Biochemist: The target is a Sphingobium polymerase nucleotidyl transferase domain-containing protein: MVAEAEAINADATMIHTITLLAAFGSYLTDKEVLGDLDVAIQFKPRWTPENFDALKRQFAIDHPMPPSTRRDYFGRMFWPETKLRRRIKVGRGISLHDFSELEILGCPYRVVF

The starting binder is an antibody Fv: VH: QVQLVQSGAEVKKPGESVKVSCKASGYTFTNSGSHWVRQAPGQGLEWMGWIRTTYGLPQYNEKFKGRVTITADKSTSTAYMELSSLRSEDTAVYYCARYDEYGNYWGQGTTVTVSS VL: DIQMTQSPSSLSASVGDRVTITCKASQNIDFYLAWYQQKPGKAPKLLISSANKLQSGVPSRFSGSGSGTDFTLTISSLQPEDFATYFCQQDNSDLFTFGQGTKVEIK

Here is the predicted structure of the unmutated complex.
């Protein structure tokens, strides 16, 4: 997970930079043999409003959308973020959440990236 | 179950500003686009701009660039549209609209009347 | 900017009639077109996304077709509650543009 975050941040074809990964929930309870590891993620754009359309188009060339994603407006609008999230979830056992969820819930967490 | 509730009607004079709020309930404000659309009396729909709520980064219709400011507050699930240097031609119903993984939602509209 | 042109601007029809509204984009927008219904004093309501994907709760008498630059909304048997203005909208980019609207009046 951390190694993949470093790879994503070094990948010039990505258009977002990961700024935070944090573990929370049952990970912090010393409980073993759980389902998914709960991870919160935060990232920022590498684009500006002025160049976003161009960078989004190039991103879809470099990282083709699955057919269902291409036909759905929400899928097309957020494909760069979806691709990033899929790369972070290398293999199974990770449940990704937006970091703003932790801020709203106020639960404890441990920064790991 | 998602609702977008907008602030109430406004009466303004030319040269003033108006700020319309749009509060979302029943979902998180992440991974969504908050759009603003207006409709002058008897006219069609005119897109004003949008904000990517996760990043707080707006894009505007060039017609309104320099007069419109769109913002979002994730902690209150509220988007805002402010239009400055009002003219009588800005008299319209202003809608917020949201597009996310669950659907397409519209606020009830906010009537802004600009009269001297 | 992608311009959207609807035809006709208005029409009158009877209950039970087949109604067809067309929308033309100034450039290729693939399938990325939505249709909205708006009744007086109400916000627009999404009927169809991606040119032909009927939204949940929308009656099956509504259908959409087309791709590229030419799109059609069809109401197979017009009902009294279908009195409204209809808008097409491209979502090929996040910079939306709407057609000018088509007012459907019941005779």

Where do they meet?

Structural biologist: Mainly at two patches. I prefix binder residues with HC (heavy chain) or LC (light chain), numbered sequentially along each, and leave target residues bare. A target helix presents Y73, F74, R76 and M77 to both chains, while H16, F43, P45, W47 and E81 surround HC Y55. All structures and binding effects here are computed, not measured in a laboratory.

Biochemist: Each step is judged against the baseline, the best design so far. What does HC S32→A + LC F31→E do?

Structural biologist: It is predicted to be neutral, so the start remains the baseline. In CDR-H1, serine and alanine both merely brush F78. In CDR-L1, the phenylalanine has no consistent partner, and glutamate only grazes R70.

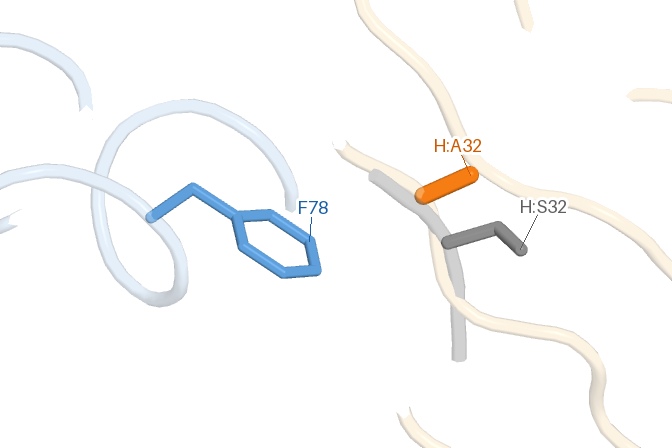
HC S32→A beside F78, with the old side chain gray, the new one orange and the target blue. Each close-up shows one of several predicted models, with close polar atoms joined by dashes; the text counts only contacts that most of the models share.

Biochemist: And HC Y55→N + LC D30→E?

Structural biologist: That pair is predicted to be strongly deleterious. HC Y55, in CDR-H2, packs into its pocket and hydrogen-bonds to H16 and E81, whereas LC D30 hardly reaches R70. Losing the ring is the likelier cause, but there is no reliable structure to inspect.

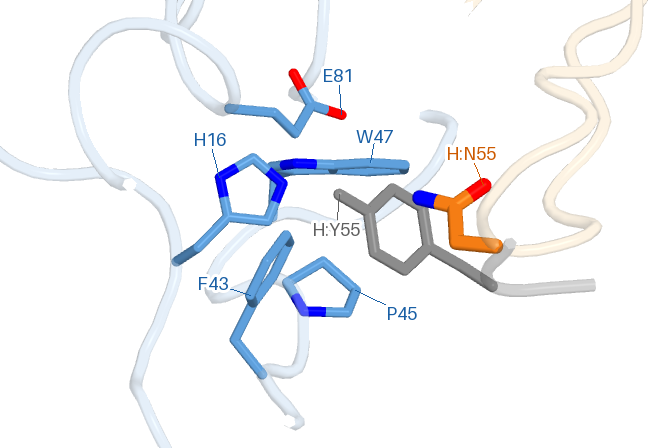
HC Y55→N among H16, F43, P45, W47 and E81.

Biochemist: What about HC Y99→E + LC D91→I?

Structural biologist: It is predicted to be strongly deleterious, with no dependable binding geometry. Both original CDR3 residues rest against Y73, and LC D91 holds R76 through a salt bridge and a backbone hydrogen bond. Removing either the ring or that charge could be costly.

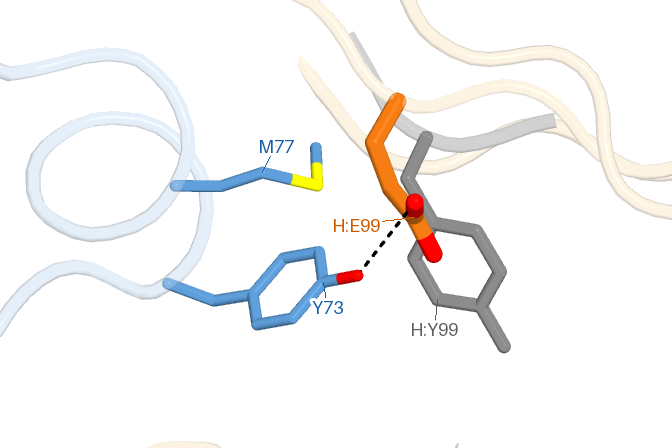
HC Y99→E beside Y73 and M77.

Biochemist: How does HC S32→A fare alone?

Structural biologist: Alone, it is predicted to be neutral and is not kept. Contact with F78 stays marginal, suggesting the hydroxyl contributes little. Elsewhere, LC F31 settles against R71 without evident benefit.

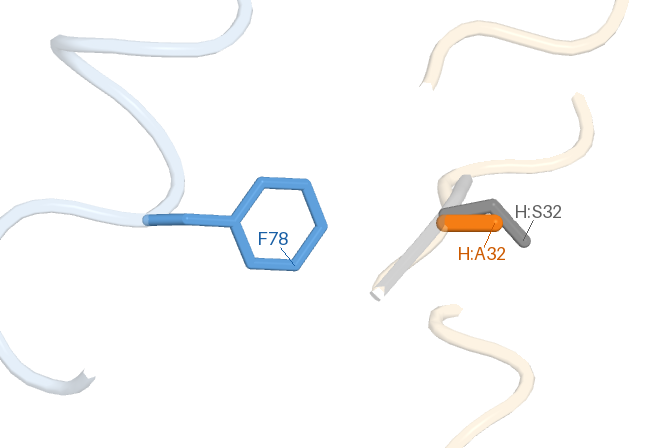
HC S32→A next to F78.

Biochemist: What happens with HC Y55→F + LC D94→L?

Structural biologist: The combination is predicted to be neutral, so the baseline stands. Phenylalanine preserves the pocket packing without the hydrogen bonds, hinting that the ring matters more than the hydroxyl. In CDR-L3, leucine gives up a salt bridge to K56 and a hydrogen bond to Y73, but replaces a like-charge approach to D53 with a backbone hydrogen bond. LC F31 and LC N52 also gain contacts with R70 and R71, respectively, so gains may offset losses.

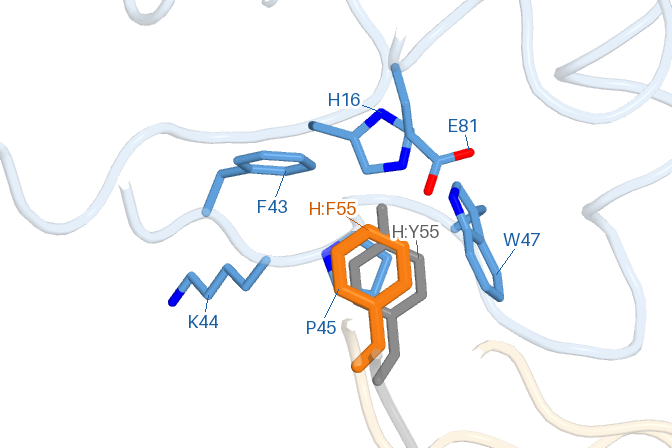
HC Y55→F among H16, F43, P45, W47 and E81.

Biochemist: And LC K53→R?

Structural biologist: This change is predicted to be beneficial and enters the baseline. The CDR-L2 lysine has no lasting contact, and arginine only skims R71, which hardly explains the gain. Farther away, HC H35 acquires a hydrogen bond to Y73, which may help, although HC Y55 stops packing against E81.

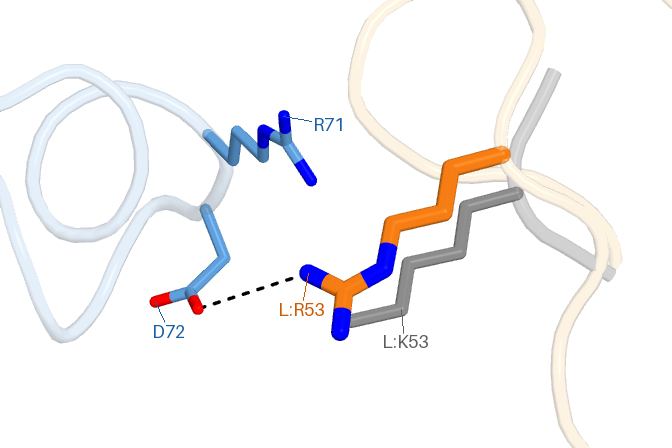
LC K53→R near R71 and D72.

Biochemist: What comes of HC L57→Y + HC Y99→N?

Structural biologist: Together they are predicted to be strongly deleterious. In the baseline, the CDR-H2 leucine lies against W47 and the CDR-H3 tyrosine against Y73. The variant cannot be placed reliably, so crowding at the first position and lost packing at the second both remain possible.

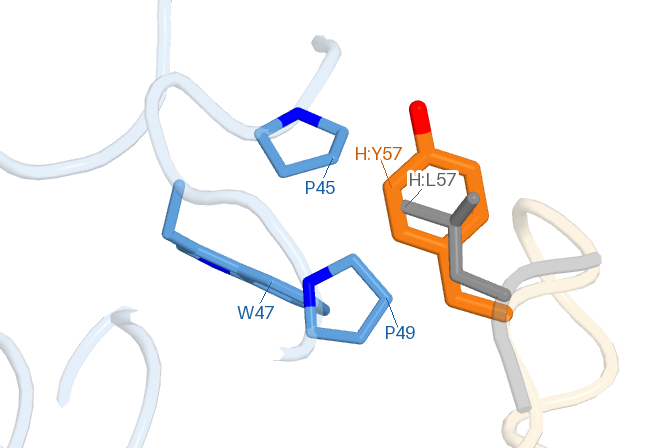
HC L57→Y beside P45, W47 and P49.

Biochemist: How about HC S32→A + HC Y99→N?

Structural biologist: This too is predicted to be strongly deleterious. Alanine still brushes F78 and asparagine still meets Y73, but HC H35 and LC D94 lose their hydrogen bonds to Y73. New light-chain contacts with R71 apparently cannot compensate. The alanine's earlier neutrality casts suspicion on the asparagine.

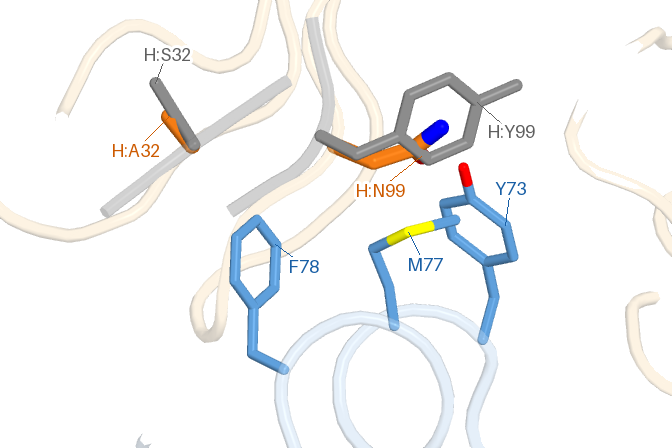
HC S32→A + HC Y99→N with Y73, M77 and F78.

Biochemist: What does HC Y55→D + LC D94→N give?

Structural biologist: It is predicted to be deleterious. Aspartate gives up the tyrosine's packing and hydrogen bonds and puts a negative charge near E81, probably a poor fit for this pocket. Nearby, HC R52 leaves W47 and HC Q59 loses its hydrogen bond to the P49 backbone. The light-chain asparagine hydrogen-bonds to D53 but no longer holds K56 or Y73, so either change could contribute.

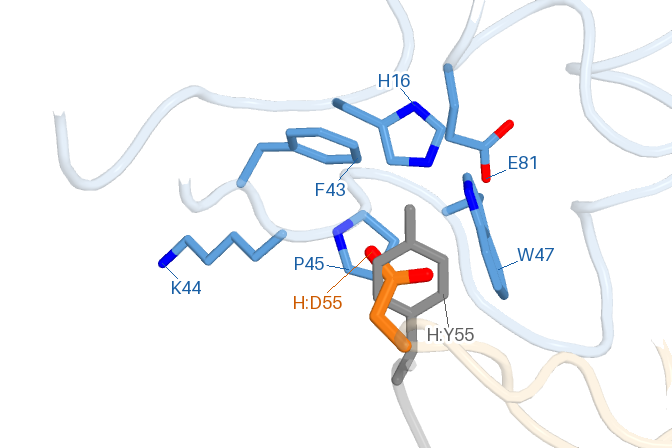
HC Y55→D among H16, F43, P45, W47 and E81.

Biochemist: And HC D100→R + LC S93→E?

Structural biologist: The pair is predicted to be strongly deleterious, and no trustworthy complex emerges. HC D100 only grazes F74, as LC S93 does D53 and Y73, so the old contacts do not explain it. Reversing a charge in CDR-H3 might disturb that loop, or the glutamate might repel D53.

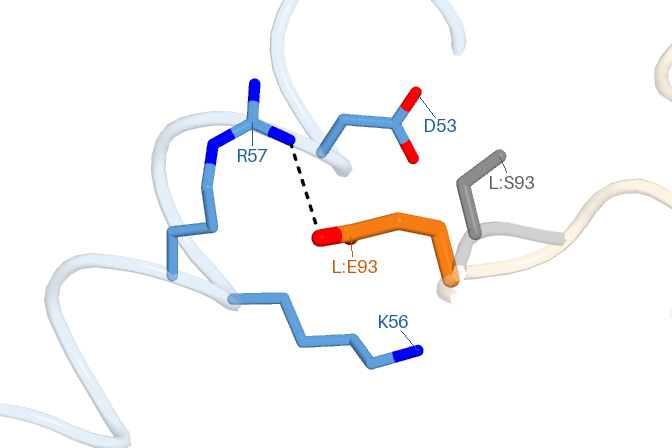
LC S93→E near D53, K56 and R57.

Biochemist: What about HC Y99→N by itself?

Structural biologist: It is predicted to be deleterious, though less so than in either pairing. Asparagine keeps touching Y73, yet LC D94 again loses its hydrogen bond there, while new light-chain packing appears at F52 and R71. I infer that the tyrosine's broad ring helps organize the side chains around Y73.

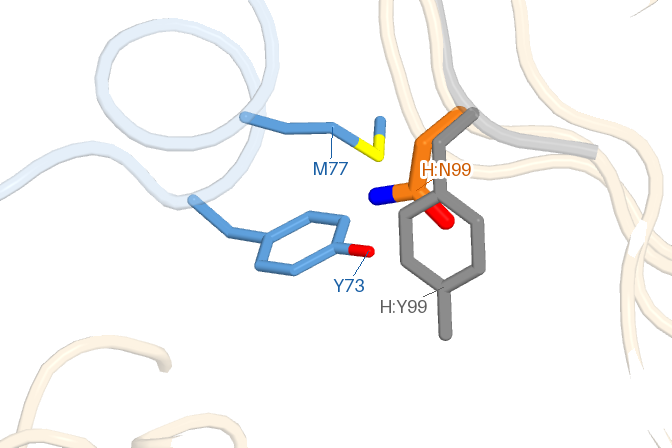
HC Y99→N beside Y73 and M77.

Biochemist: How does HC N31→W + LC F96→I fare?

Structural biologist: This step is predicted to be strongly deleterious. The CDR-H1 asparagine rests against F78, but tryptophan finds no stable partner, perhaps because it is too bulky. In CDR-L3, isoleucine meets Y73 as the phenylalanine does, yet LC D94 loses its hydrogen bond to Y73 and LC D91 its backbone hydrogen bond to R76. I cannot separate the two changes' effects.

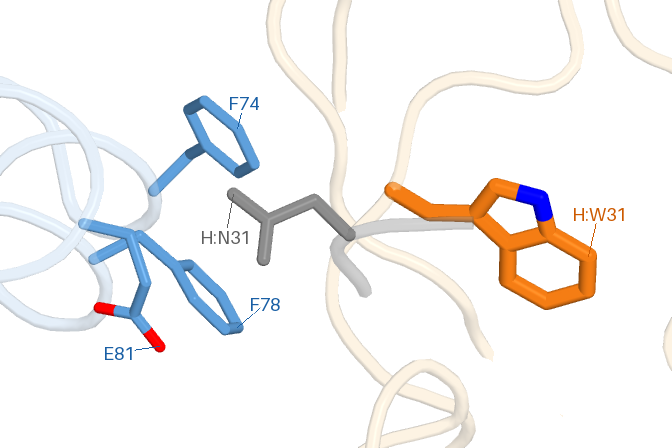
HC N31→W near F74, F78 and E81.

Biochemist: And HC N31→L + LC N92→Y?

Structural biologist: Together they are predicted to be beneficial, and both join the baseline. Where asparagine packs against F78 alone, leucine also reaches F74 and E81, and a medium-sized nonpolar side chain plausibly suits those two rings. HC F29 gains contact with I104, and HC Y55 regains its packing with E81. The CDR-L3 residue only skims R76 before and after, so the contacts point to leucine, though no variant isolates it.

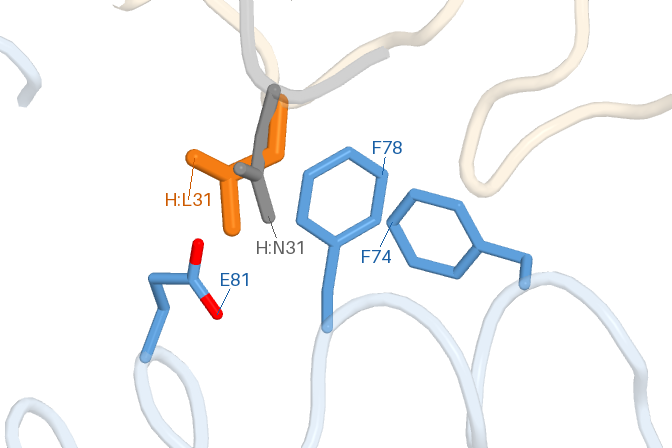
HC N31→L near F74, F78 and E81.

Biochemist: What happens with HC Y27→Q + LC S93→M?

Structural biologist: That is predicted to be deleterious. Neither original residue engages the target consistently in this baseline. Nor does glutamine, and methionine just brushes D53 and R57. The cost may be indirect: LC D91 loses its backbone hydrogen bond to R76, and LC D94 trades its hydrogen bond to Y73 for packing against F52, suggesting a shift in CDR-L3.

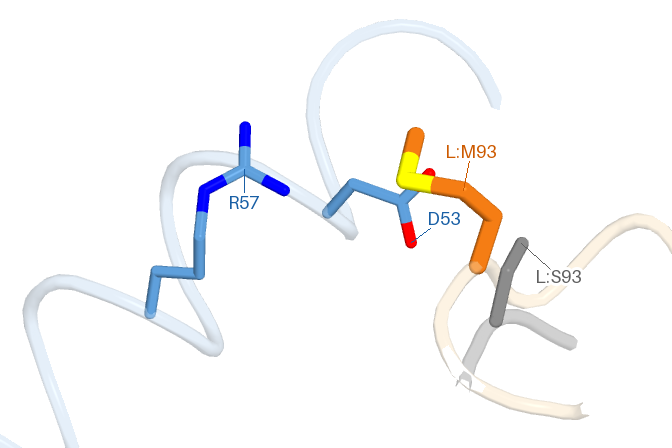
LC S93→M beside D53 and R57.

Biochemist: How about HC Y55→L?

Structural biologist: This single change is predicted to be strongly deleterious. Leucine retains only W47, losing H16, F43, P45 and E81, and the hydrogen bond from LC D94 to Y73 also goes. Given that phenylalanine is tolerated in its pairing, the pocket seems to need an aromatic ring, with hydrophobicity alone falling short.

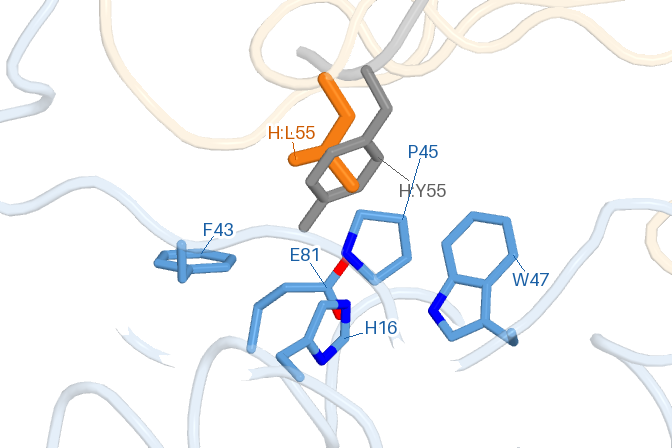
HC Y55→L among H16, F43, P45, W47 and E81.

Biochemist: And HC H35→M?

Structural biologist: It is predicted to be strongly deleterious as well. The CDR-H1 histidine hydrogen-bonds to Y73, a role methionine is poorly equipped to fill. Losing that bond or the ring's shape could be responsible, but the modelled complex is too uncertain to tell.

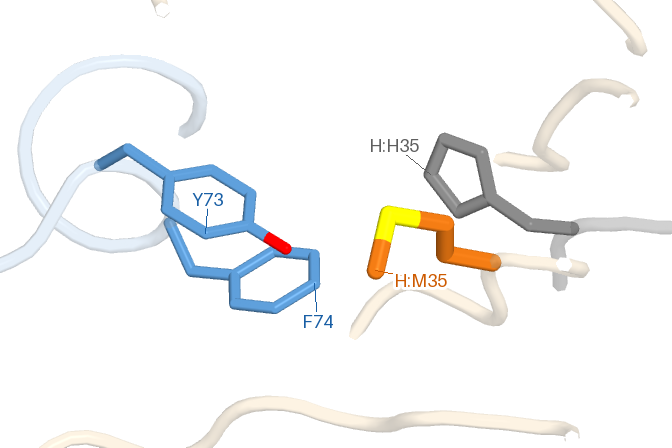
HC H35→M beside Y73 and F74.

Biochemist: What does LC F31→L + LC Y32→F do?

Structural biologist: The pair is predicted to be neutral and is not carried forward. Leucine loses the packing that LC F31 has with R71 in this baseline. Next to it in CDR-L1, phenylalanine keeps the tyrosine's contact with R76 and adds R70. Either ring can lie against an arginine, so the hydroxyl looks dispensable.

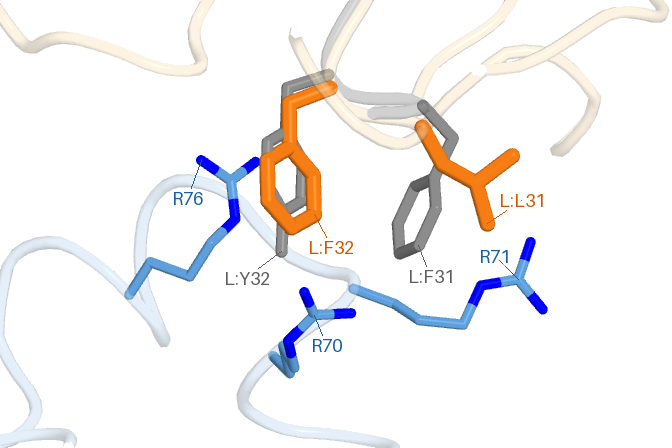
LC F31→L + LC Y32→F with R70, R71 and R76.

Biochemist: And HC W50→M + LC F31→M?

Structural biologist: This combination is predicted to be beneficial and becomes the baseline. The local contacts do not explain why. In CDR-H2, tryptophan packs against M77 while methionine only grazes Y73 and M77, and the light-chain methionine loses R71. Elsewhere, HC Y27 gains packing and a hydrogen bond with the target's E101, although HC R52 nears the like-charged K56. Slimmer side chains may let the antibody settle differently, but neither change can take the credit alone.

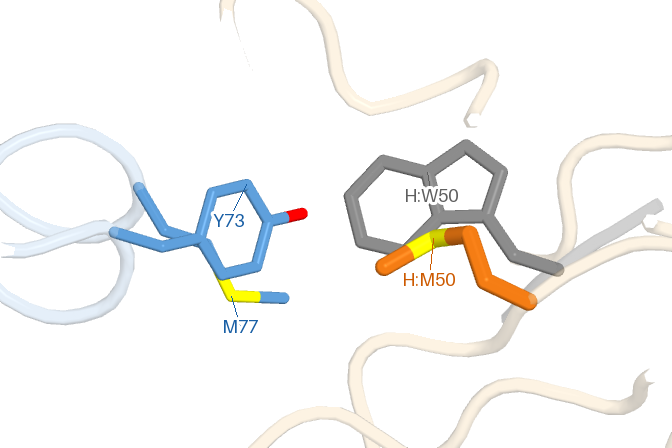
HC W50→M beside Y73 and M77.

Biochemist: Which design is best overall?

Structural biologist: That baseline, which carries HC N31→L + HC W50→M + LC F31→M + LC K53→R + LC N92→Y. It is predicted to be far better than the start, with moderate confidence in the modelled interface. Its sequence is: VH: QVQLVQSGAEVKKPGESVKVSCKASGYTFTLSGSHWVRQAPGQGLEWMGMIRTTYGLPQYNEKFKGRVTITADKSTSTAYMELSSLRSEDTAVYYCARYDEYGNYWGQGTTVTVSS VL: DIQMTQSPSSLSASVGDRVTITCKASQNIDMYLAWYQQKPGKAPKLLISSANRLQSGVPSRFSGSGSGTDFTLTISSLQPEDFATYFCQQDYSDLFTFGQGTKVEIK

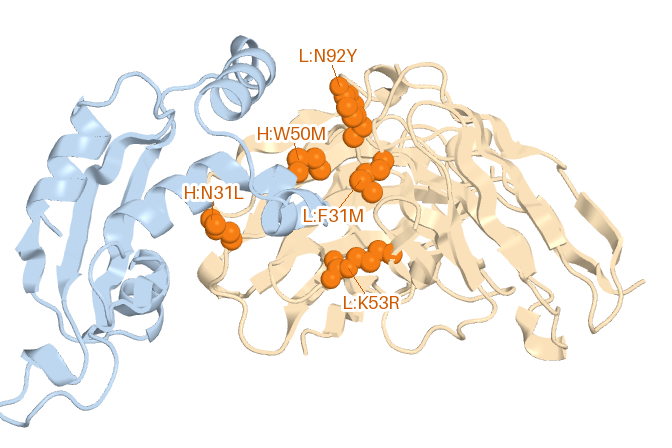
The final complex, with the target pale blue, the binder pale orange and side chains that differ from the start as orange spheres.

Biochemist: So what does this target want from a binder?

Structural biologist: The predictions favor an aromatic ring at HC 55, filling the pocket of H16, F43, P45, W47 and E81. Around Y73 they favor tyrosine at HC 99 and a hydrogen-bonding histidine at HC 35. Paired changes give less direct support for LC F96 against Y73, for LC D91 and an aromatic LC 32 against R76, and for leucine at HC 31 beside F74 and F78. Arginine at LC 53 and the two methionines together are also favored, for less clear reasons.

They argue against small polar, acidic or aliphatic residues at HC 55, asparagine at HC 99 and methionine at HC 35. More tentatively, they disfavor glutamate at HC 99, tryptophan at HC 31 and changes that loosen the hold of CDR-L3 on R76.